# Nanobody design against a Treponema winged helix-turn-helix transcriptional regulator

Target sequence: MRWWSETTQKVFDLIKANPHISRKQLCDELNINPSAVQKNIKKLKDQNAIKRQGGSKGGHWKIIRTEIKR

Starting nanobody (sequential numbering, not an antibody scheme): DVQLVESGGGLVQAGGSLRVSCAASGRTFSILITGWFRQAPGKEREFVAAILLRYGIPYYADSVKGRFTISRDSAKNTVYLQMNSLKPEDTAVYYCAALLLDIVGYYRTEESYDYWGQGTQVTVSS

Structure prediction before any mutation:
């Protein structure tokens, strides 16, 4: 189902724990550059694991439940 | 199938310190976040601190930042809340709670936590 690297999994867990987390906070917490953060966010978005919610200004992350079963 | 037991509450004078513990048993592997909430008499339960267990990343309410430290001991399946510089307004029943890997939720929102301890009383005298 979702086979994420450790970094992608950490990005997901951080977003799940704090849906208001900024990209800067993700960079700082993961000690990686902005392009790496964006790549992981894109992977999560492409797999329908997260999406941006709220207006074009000051939105937040929403965790999308996939149809994957244990 | 997670059980949580708080301990370490008691009476302490203002300016003092106290450490409360949250011991987890059962399916502890399934816990994503352990949180601490508190409820003073006549008030709603409020968020205090949480820890993202896998990475040890802490989160704090503004009212306790710099005074409280949340930490974990993975070998004992136990989370600690070290409370320093205690004030009378910190008096409350302190509850630990577990937010599971499968839950869609937010660490500050009590409704996101499925399992709760029975609470431990902390009383700060002036």
């Amino acid at each position: 189902m979702r086979w994420w690297s450790e970094t992608t999994q950490k990005v997901f867990d951080l977003i799940k724990a704090n849906p208001h987390i900024s990209r800067k906070q993700l960079c700082d917490e993961l000690n990686i550059n902005p392009s790496a953060v964006q790549k992981n966010i894109k992977k999560l978005k492409d797999q329908n694991a997260i999406k941006r919610q709220g207006g074009s200004k000051g939105g937040h992350w929403k965790i999308i439940r996939t149809e994957i079963k244990r | 199938d997670v059980q949580l037991v708080e301990s370490g509450g008691g009476l302490v004078q203002a300016g003092g310190s106290l450490r409360v513990s949250c011991a987890a048993s059962g399916r502890t592997f399934s816990i994503l976040i352990t949180g601490w909430f508190r409820q003073a008499p006549g008030k709603e339960r409020e968020f205090v601190a949480a820890i993202l267990l896998r990475y040890g990343i802490p989160y704090y309410a503004d009212s306790v930042k710099g005074r409280f430290t949340i930490s974990r001991d993975s070998a004992k399946n136990t989370v600690y809340l070290q409370m320093n510089s205690l004030k009378p307004e910190d008096t409350a029943v302190y509850y630990c709670a577990a937010l599971l890997l499968d839950i869609v939720g937010y660490y500050r929102t009590e409704e996101s936590y499925d399992y709760w301890g029975q609470g431990t009383q902390v009383t700060v005298s002036s």

All structures here were modelled rather than measured, so every effect on binding is a prediction.

## 1. p.Leu32Tyr

The first mutant carried p.Leu32Tyr in the binder's CDR1, where leucine had packed against target Lys16. The edit was predicted to benefit binding, and this mutant became the parent, the design on which further edits were made.

Tyr32 lay across target Asp13, Lys16 and Ala17 and hydrogen-bonded to the Asp13 backbone. The broader ring probably helped by covering more of this helix.

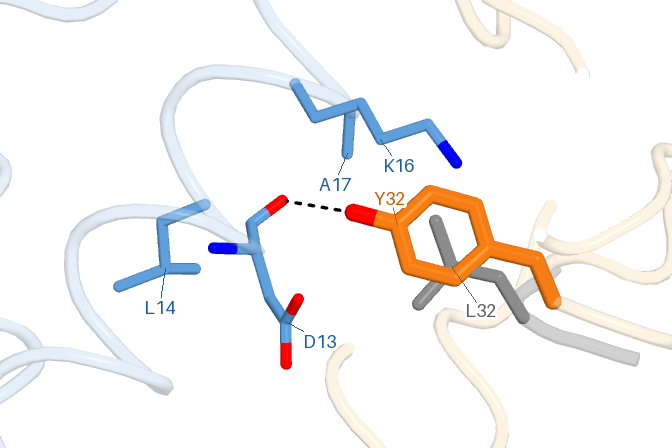
The p.Leu32Tyr edit near target Asp13, Leu14, Lys16 and Ala17, with the old side chain gray, the new one orange and target residues blue. Throughout, dashed lines are the polar contacts of just the one model drawn; a bond that most other predictions lack is treated as absent in the text.

## 2. p.Val104Tyr

In CDR3, p.Val104Tyr replaced a valine that rested on Ile63, in a strand of the target. Predicted affinity was lower than the parent's, and valine stayed.

The mutant could not be placed on the target with confidence. Tyrosine may have been too bulky for a spot that suited a compact hydrophobic side chain.

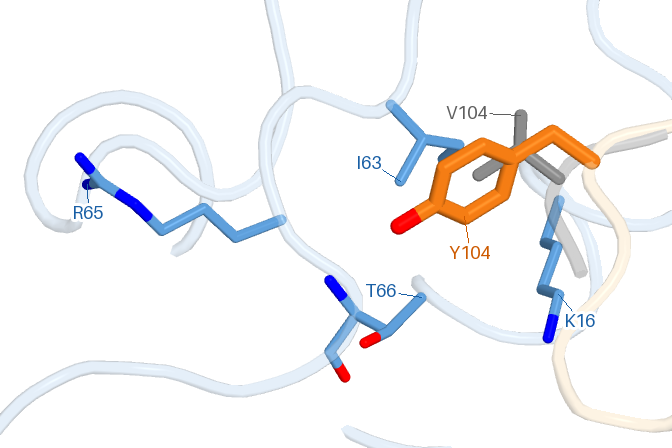
The p.Val104Tyr edit with target Lys16, Ile63, Arg65 and Thr66.

## 3. p.Tyr55Ser

The CDR2 edit p.Tyr55Ser replaced a tyrosine that packed against target Lys10 and Asp13 and hydrogen-bonded to Asp13. The mutant was expected to bind far less tightly than the parent and was dropped.

No reliable binding mode emerged. Serine retains a hydroxyl but has neither tyrosine's reach nor its packing surface, which probably cost both interactions.

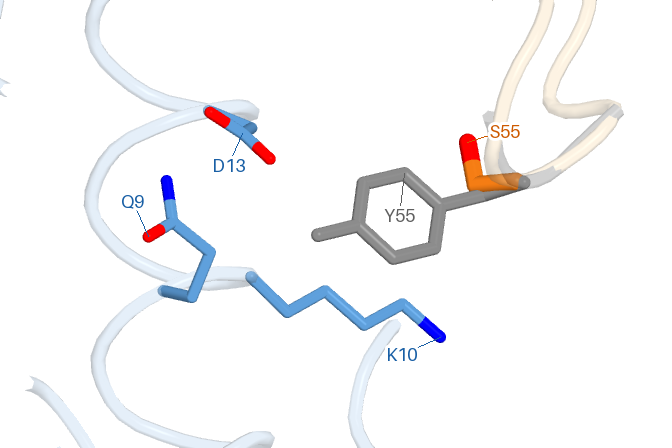
The p.Tyr55Ser mutant laid onto the parent's pose, with target Gln9, Lys10 and Asp13.

## 4. p.Arg54Lys

Arg54 in CDR2 formed a salt bridge with target Asp13, and p.Arg54Lys exchanged it for another cation. The mutant was modelled as an improved binder and became the parent.

Lys54 made the same salt bridge, so the contacts did not explain the gain. Its smaller charged group may have fitted more easily here.

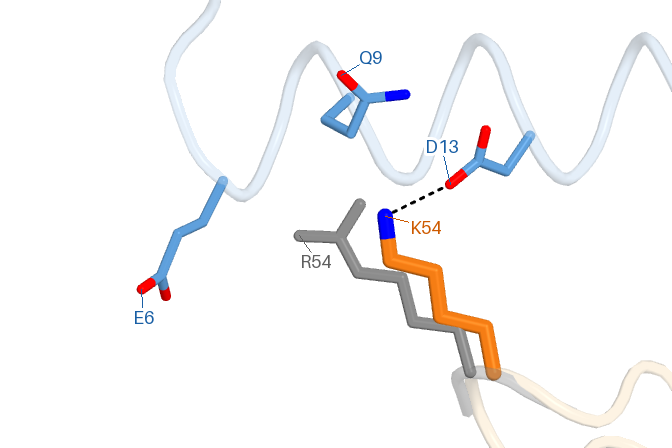
The p.Arg54Lys edit with target Glu6, Gln9 and Asp13.

## 5. p.Tyr55Lys

With p.Tyr55Lys, a long, charged side chain replaced the CDR2 ring that lay against target Lys10 and Asp13 and hydrogen-bonded to the latter. The edit was predicted to be highly detrimental to binding, and Tyr55 was retained.

The mutant's position on the target was uncertain. Lysine could in principle pair with Asp13, but it would also approach the like charge of target Lys10. Its failure alongside serine suggested that the ring mattered.

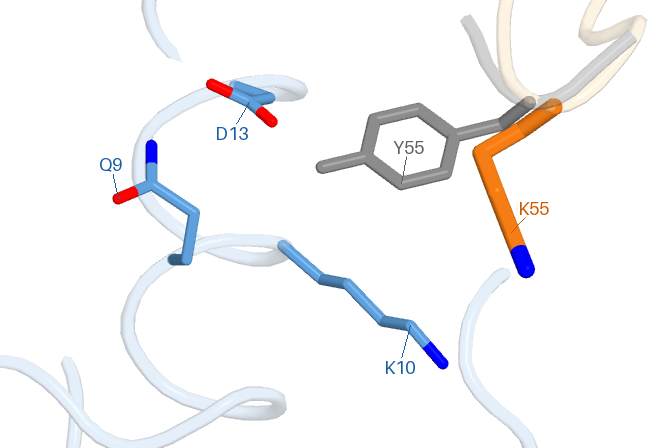
The p.Tyr55Lys edit with target Gln9, Lys10 and Asp13.

## 6. p.Leu101Phe and p.Asp102Asn

This mutant combined p.Leu101Phe and p.Asp102Asn in CDR3. Leu101 had made a backbone hydrogen bond to target Lys16, and Asp102 one to target Arg65. Computed affinity was similar to the parent's, and neither edit was kept.

Phe101 preserved the bond to Lys16, as a main-chain interaction often can after a side-chain change. Asn102 lost the bond to Arg65 and only grazed Lys16. That bond may have been dispensable, although the two edits could have offset each other.

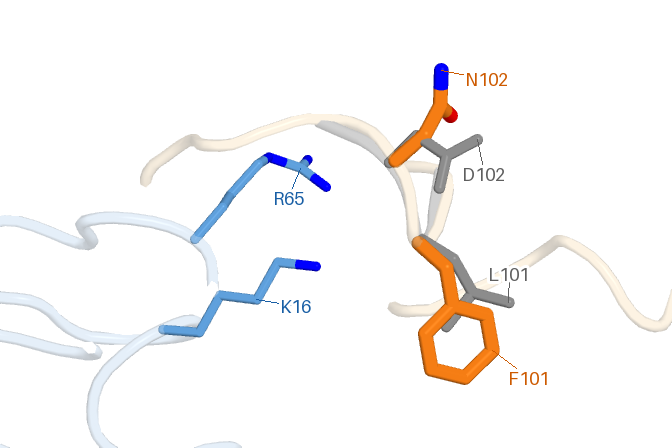
The p.Leu101Phe and p.Asp102Asn edits with target Lys16 and Arg65.

## 7. p.Tyr106Val

The p.Tyr106Val edit shortened a CDR3 residue that had covered Asn18, Pro19 and His20 in a target loop. The mutant was expected to bind much more weakly than the parent, so Tyr106 remained.

Modelling gave no dependable pose. Aromatic rings pack well against proline and histidine, and valine was probably too small to span this stretch.

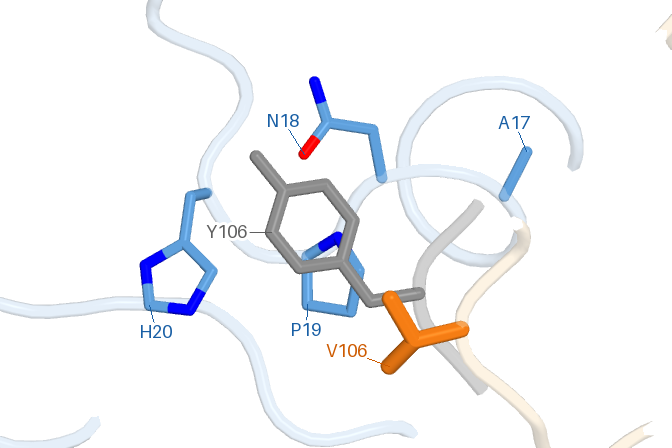
The p.Tyr106Val edit with target Ala17, Asn18, Pro19 and His20.

## 8. p.Tyr32Phe

In the parent, Tyr32 packed on target Lys16 and Ala17 and hydrogen-bonded to the backbone of target Asp13. The p.Tyr32Phe edit removed its hydroxyl. The mutant was predicted to be a better binder and took over as the parent.

Phe32 contacted all three residues without the hydrogen bond. The earlier gain from tyrosine therefore probably came from its ring, and the hydroxyl may not have repaid the cost of shedding water.

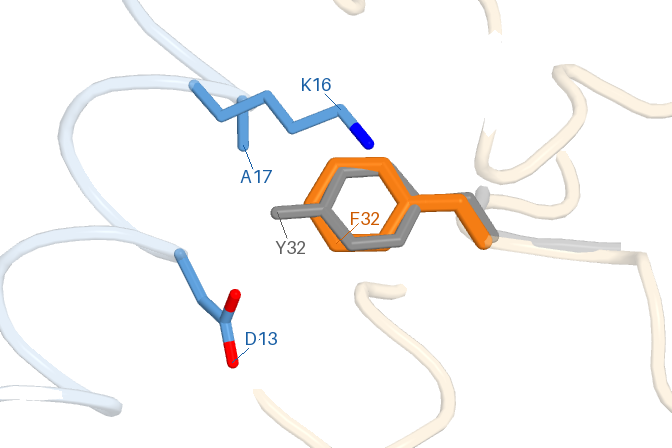
The p.Tyr32Phe edit with target Asp13, Lys16 and Ala17.

## 9. p.Leu99Trp and p.Ile103Ser

Two CDR3 edits came together, p.Leu99Trp and p.Ile103Ser. Leu99 had no lasting contact with the target, and Ile103 only brushed target Lys16. The pair was computed to benefit binding, and both edits passed into the new parent.

Trp99 reached target Ala17, whose small side chain leaves room for a large ring to approach the helix. Ser103 made a backbone hydrogen bond to target Arg65. Either could have helped, and neither edit was tested alone.

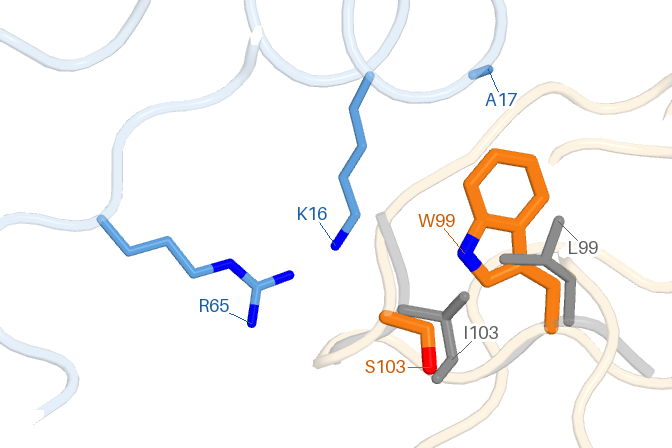
The p.Leu99Trp and p.Ile103Ser edits with target Lys16, Ala17 and Arg65.

## 10. p.Asp114Asn

The p.Asp114Asn edit removed a negative charge from a CDR3 residue with no steady target contact. Predicted affinity stayed about level, and the parent was unchanged.

Asn114 did not engage the target either, so the charge here appeared to matter little.

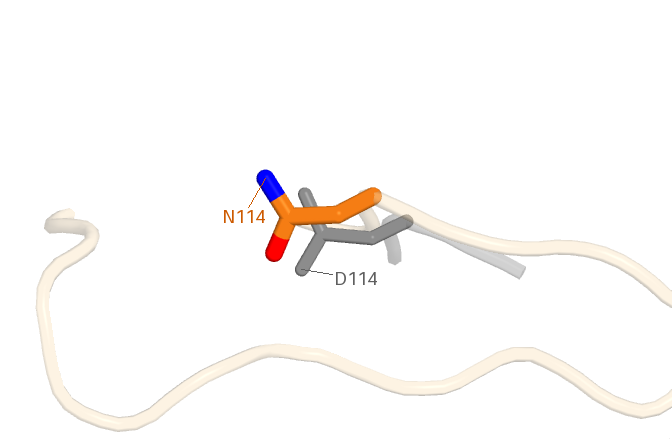
The p.Asp114Asn edit, with no target residue near enough to draw.

## 11. p.Thr109Ser

Thr109, also in CDR3 and without a persistent target contact, lost a methyl group through p.Thr109Ser. The mutant was expected to bind about as tightly as the parent and was not adopted.

Ser109 likewise stayed clear of the target, which probably left this small change little to affect.

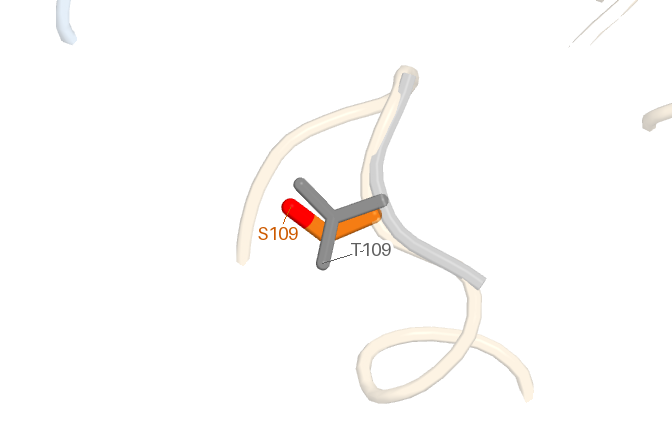
The p.Thr109Ser edit, which lies too far from the target for any of its residues to be drawn.

## 12. p.Leu52Ile

In CDR2, p.Leu52Ile reshaped a side chain that lightly touched target Asp13 and Leu14. The mutant was modelled as roughly equivalent to the parent in binding, and leucine stayed.

Ile52 packed on target Ala17, while the salt bridge from binder Lys54 to target Asp13 disappeared. The gain and loss may have cancelled, or both may have been minor.

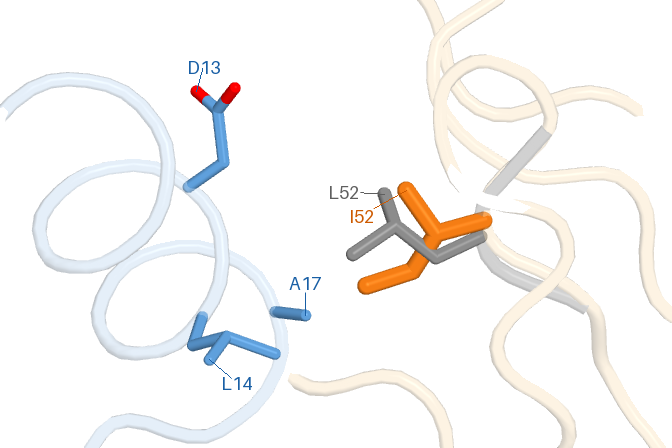
The p.Leu52Ile edit with target Asp13, Leu14 and Ala17.

## 13. p.Gly105Pro and p.Tyr107Asn

This mutant paired p.Gly105Pro with p.Tyr107Asn in CDR3. Gly105 had skimmed target Lys16, Ala17 and Pro19, while Tyr107 packed on target Asn18 and shared a backbone-to-backbone hydrogen bond with Ala17. Together the edits were predicted to be severely detrimental to binding, and both were discarded.

Pro105 packed on target Lys16 and Ile63, but Asn107 held no steady contact. Binder Tyr59 gained packing on Ala17, whereas Trp99 lost it. The binder's Lys54 salt bridge to Asp13 and Asp102 backbone bond to Arg65 also vanished. Such widespread changes suggested a shifted interface, which could have come from proline constraining the loop, the missing ring, or both.

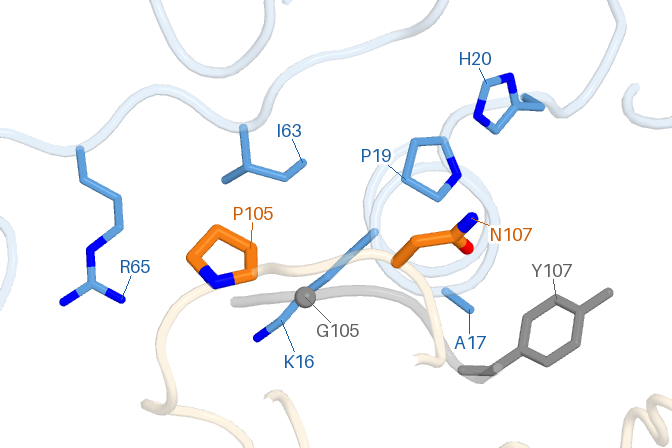
The p.Gly105Pro and p.Tyr107Asn edits, with the parent laid onto the new pose, beside target Lys16, Ala17, Pro19, His20, Ile63 and Arg65.

## 14. p.Ser103Arg

The p.Ser103Arg edit put a long cation in place of the CDR3 serine that had a backbone hydrogen bond to target Arg65. Computed affinity was close to the parent's, and Ser103 was kept.

Arg103 made only glancing contact with target Lys16, and both position 103 and binder Asp102 lost their bonds to Arg65. Those bonds therefore seemed to contribute little.

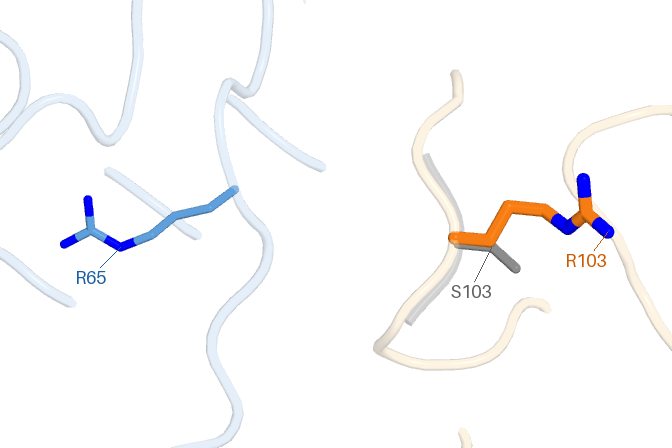
The p.Ser103Arg edit with target Arg65.

## 15. p.Phe32Glu

With p.Phe32Glu, an acid replaced the CDR1 ring that covered target Asp13, Lys16 and Ala17. The mutant was expected to bind less tightly than the parent and was set aside.

Glu32 packed on Lys16 and formed a salt bridge with it, but also sat near the negative charge of Asp13. Binder Asp102 lost its backbone bond to target Arg65. Repulsion and reduced coverage of the helix probably outweighed the new ion pair.

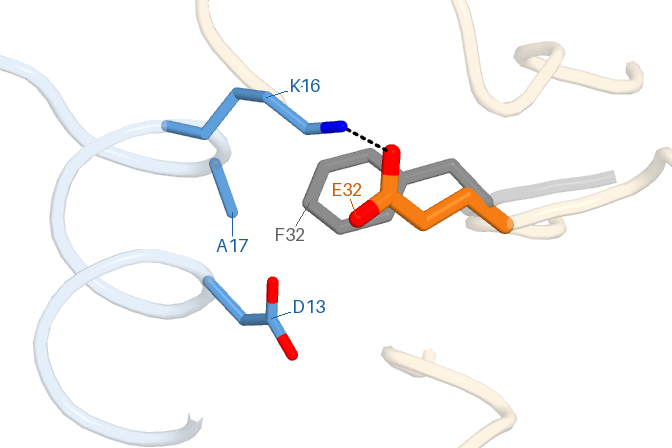
The p.Phe32Glu edit with target Asp13, Lys16 and Ala17.

## 16. p.Tyr55Phe and p.Tyr106Val

This mutant combined p.Tyr55Phe in CDR2 with p.Tyr106Val in CDR3. Tyr55 had packed on target Lys10 and Asp13 and hydrogen-bonded to Asp13, and Tyr106 had covered target Asn18, Pro19 and His20. The mutant was modelled as a weaker binder, so the parent kept both tyrosines.

Phe55 lacked the hydrogen bond but packed along target Glu6, Gln9, Lys10 and Asp13, while Val106 reached only Pro19. Binder Leu52 and Ile57 gained packing on target Asp13 and Leu14, respectively, and binder Ser103 gained a backbone bond to target Lys16. The binder's Lys54 salt bridge and Asp102 backbone bond were lost.

Reduced coverage of the target loop was a plausible cause. The setback was milder than with p.Tyr106Val alone, but the parent had since changed, so Phe55 could not be credited.

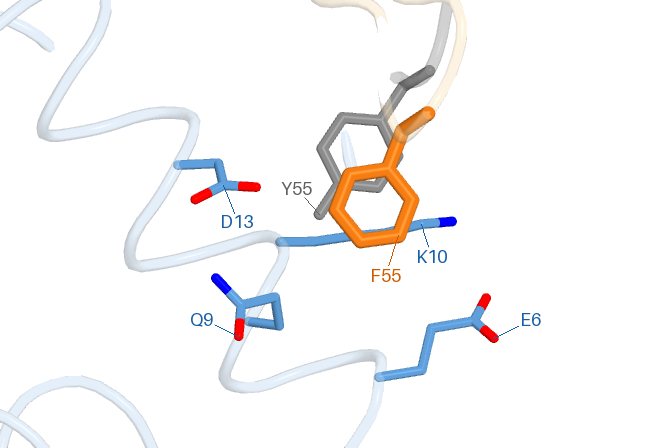
The p.Tyr55Phe edit with target Glu6, Gln9, Lys10 and Asp13.

## 17. p.Leu52Ile and p.Leu101Ile

Two leucines were exchanged through p.Leu52Ile in CDR2 and p.Leu101Ile in CDR3. Leu52 had grazed target Asp13 and Leu14, and Leu101 had a backbone hydrogen bond to target Lys16. The pair was predicted to be about neutral for binding, and neither edit was carried forward.

Ile52 again packed on target Ala17, and Ile101 kept the bond to Lys16. The binder's Lys54 salt bridge and Asp102 backbone bond were both absent, suggesting that neither was essential.

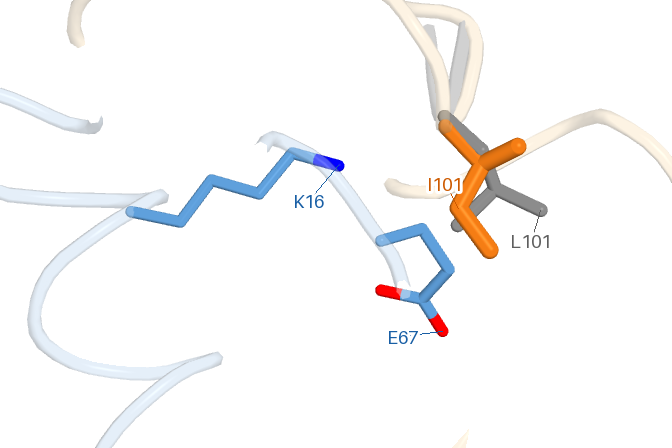
The p.Leu101Ile edit with target Lys16 and Glu67.

## The resulting design

Mutant 9 was the best overall, differing from the start by p.Leu32Phe, p.Arg54Lys, p.Leu99Trp and p.Ile103Ser. It was predicted to bind far better than the starting nanobody, with a confidently modelled interface.

Final sequence: DVQLVESGGGLVQAGGSLRVSCAASGRTFSIFITGWFRQAPGKEREFVAAILLKYGIPYYADSVKGRFTISRDSAKNTVYLQMNSLKPEDTAVYYCAAWLLDSVGYYRTEESYDYWGQGTQVTVSS

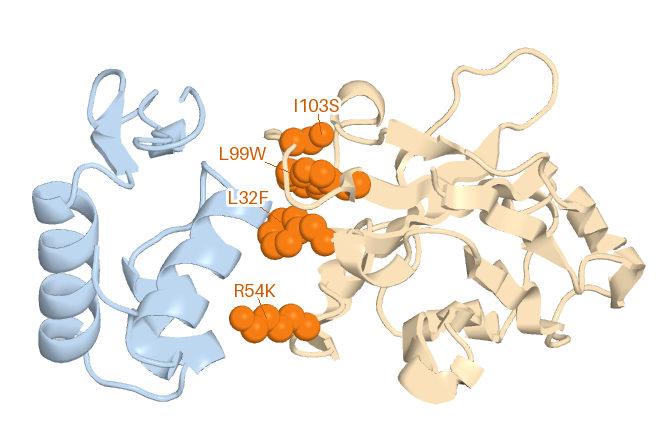
The final complex, with the target pale blue, the binder pale orange and side chains that differ from the start as orange spheres.

## What the predictions favored

The predictions favored aromatic coverage of the target helix from Lys10 to Ala17 and of the loop from Asn18 to His20. On the binder, this meant phenylalanine at 32 over Asp13, Lys16 and Ala17, tyrosine at 55 against Lys10 and Asp13, and tyrosine at 106 across the loop. Compact Val104 suited target Ile63, and lysine was preferred to arginine at 54, beside target Asp13. Trp99 and Ser103 were supported only as a pair, and Gly105 and Tyr107 were best left together. Binder Ile33 and Ile57, which packed on target Ala17 and Glu29, went untested.

Conservative edits at binder positions 52, 101, 109 and 114 made little predicted difference, and the backbone bonds to target Arg65 appeared expendable. The changes to avoid were an acid at 32, serine or lysine at 55, a bulky ring at 104, a small side chain at 106, and proline at 105 combined with asparagine at 107.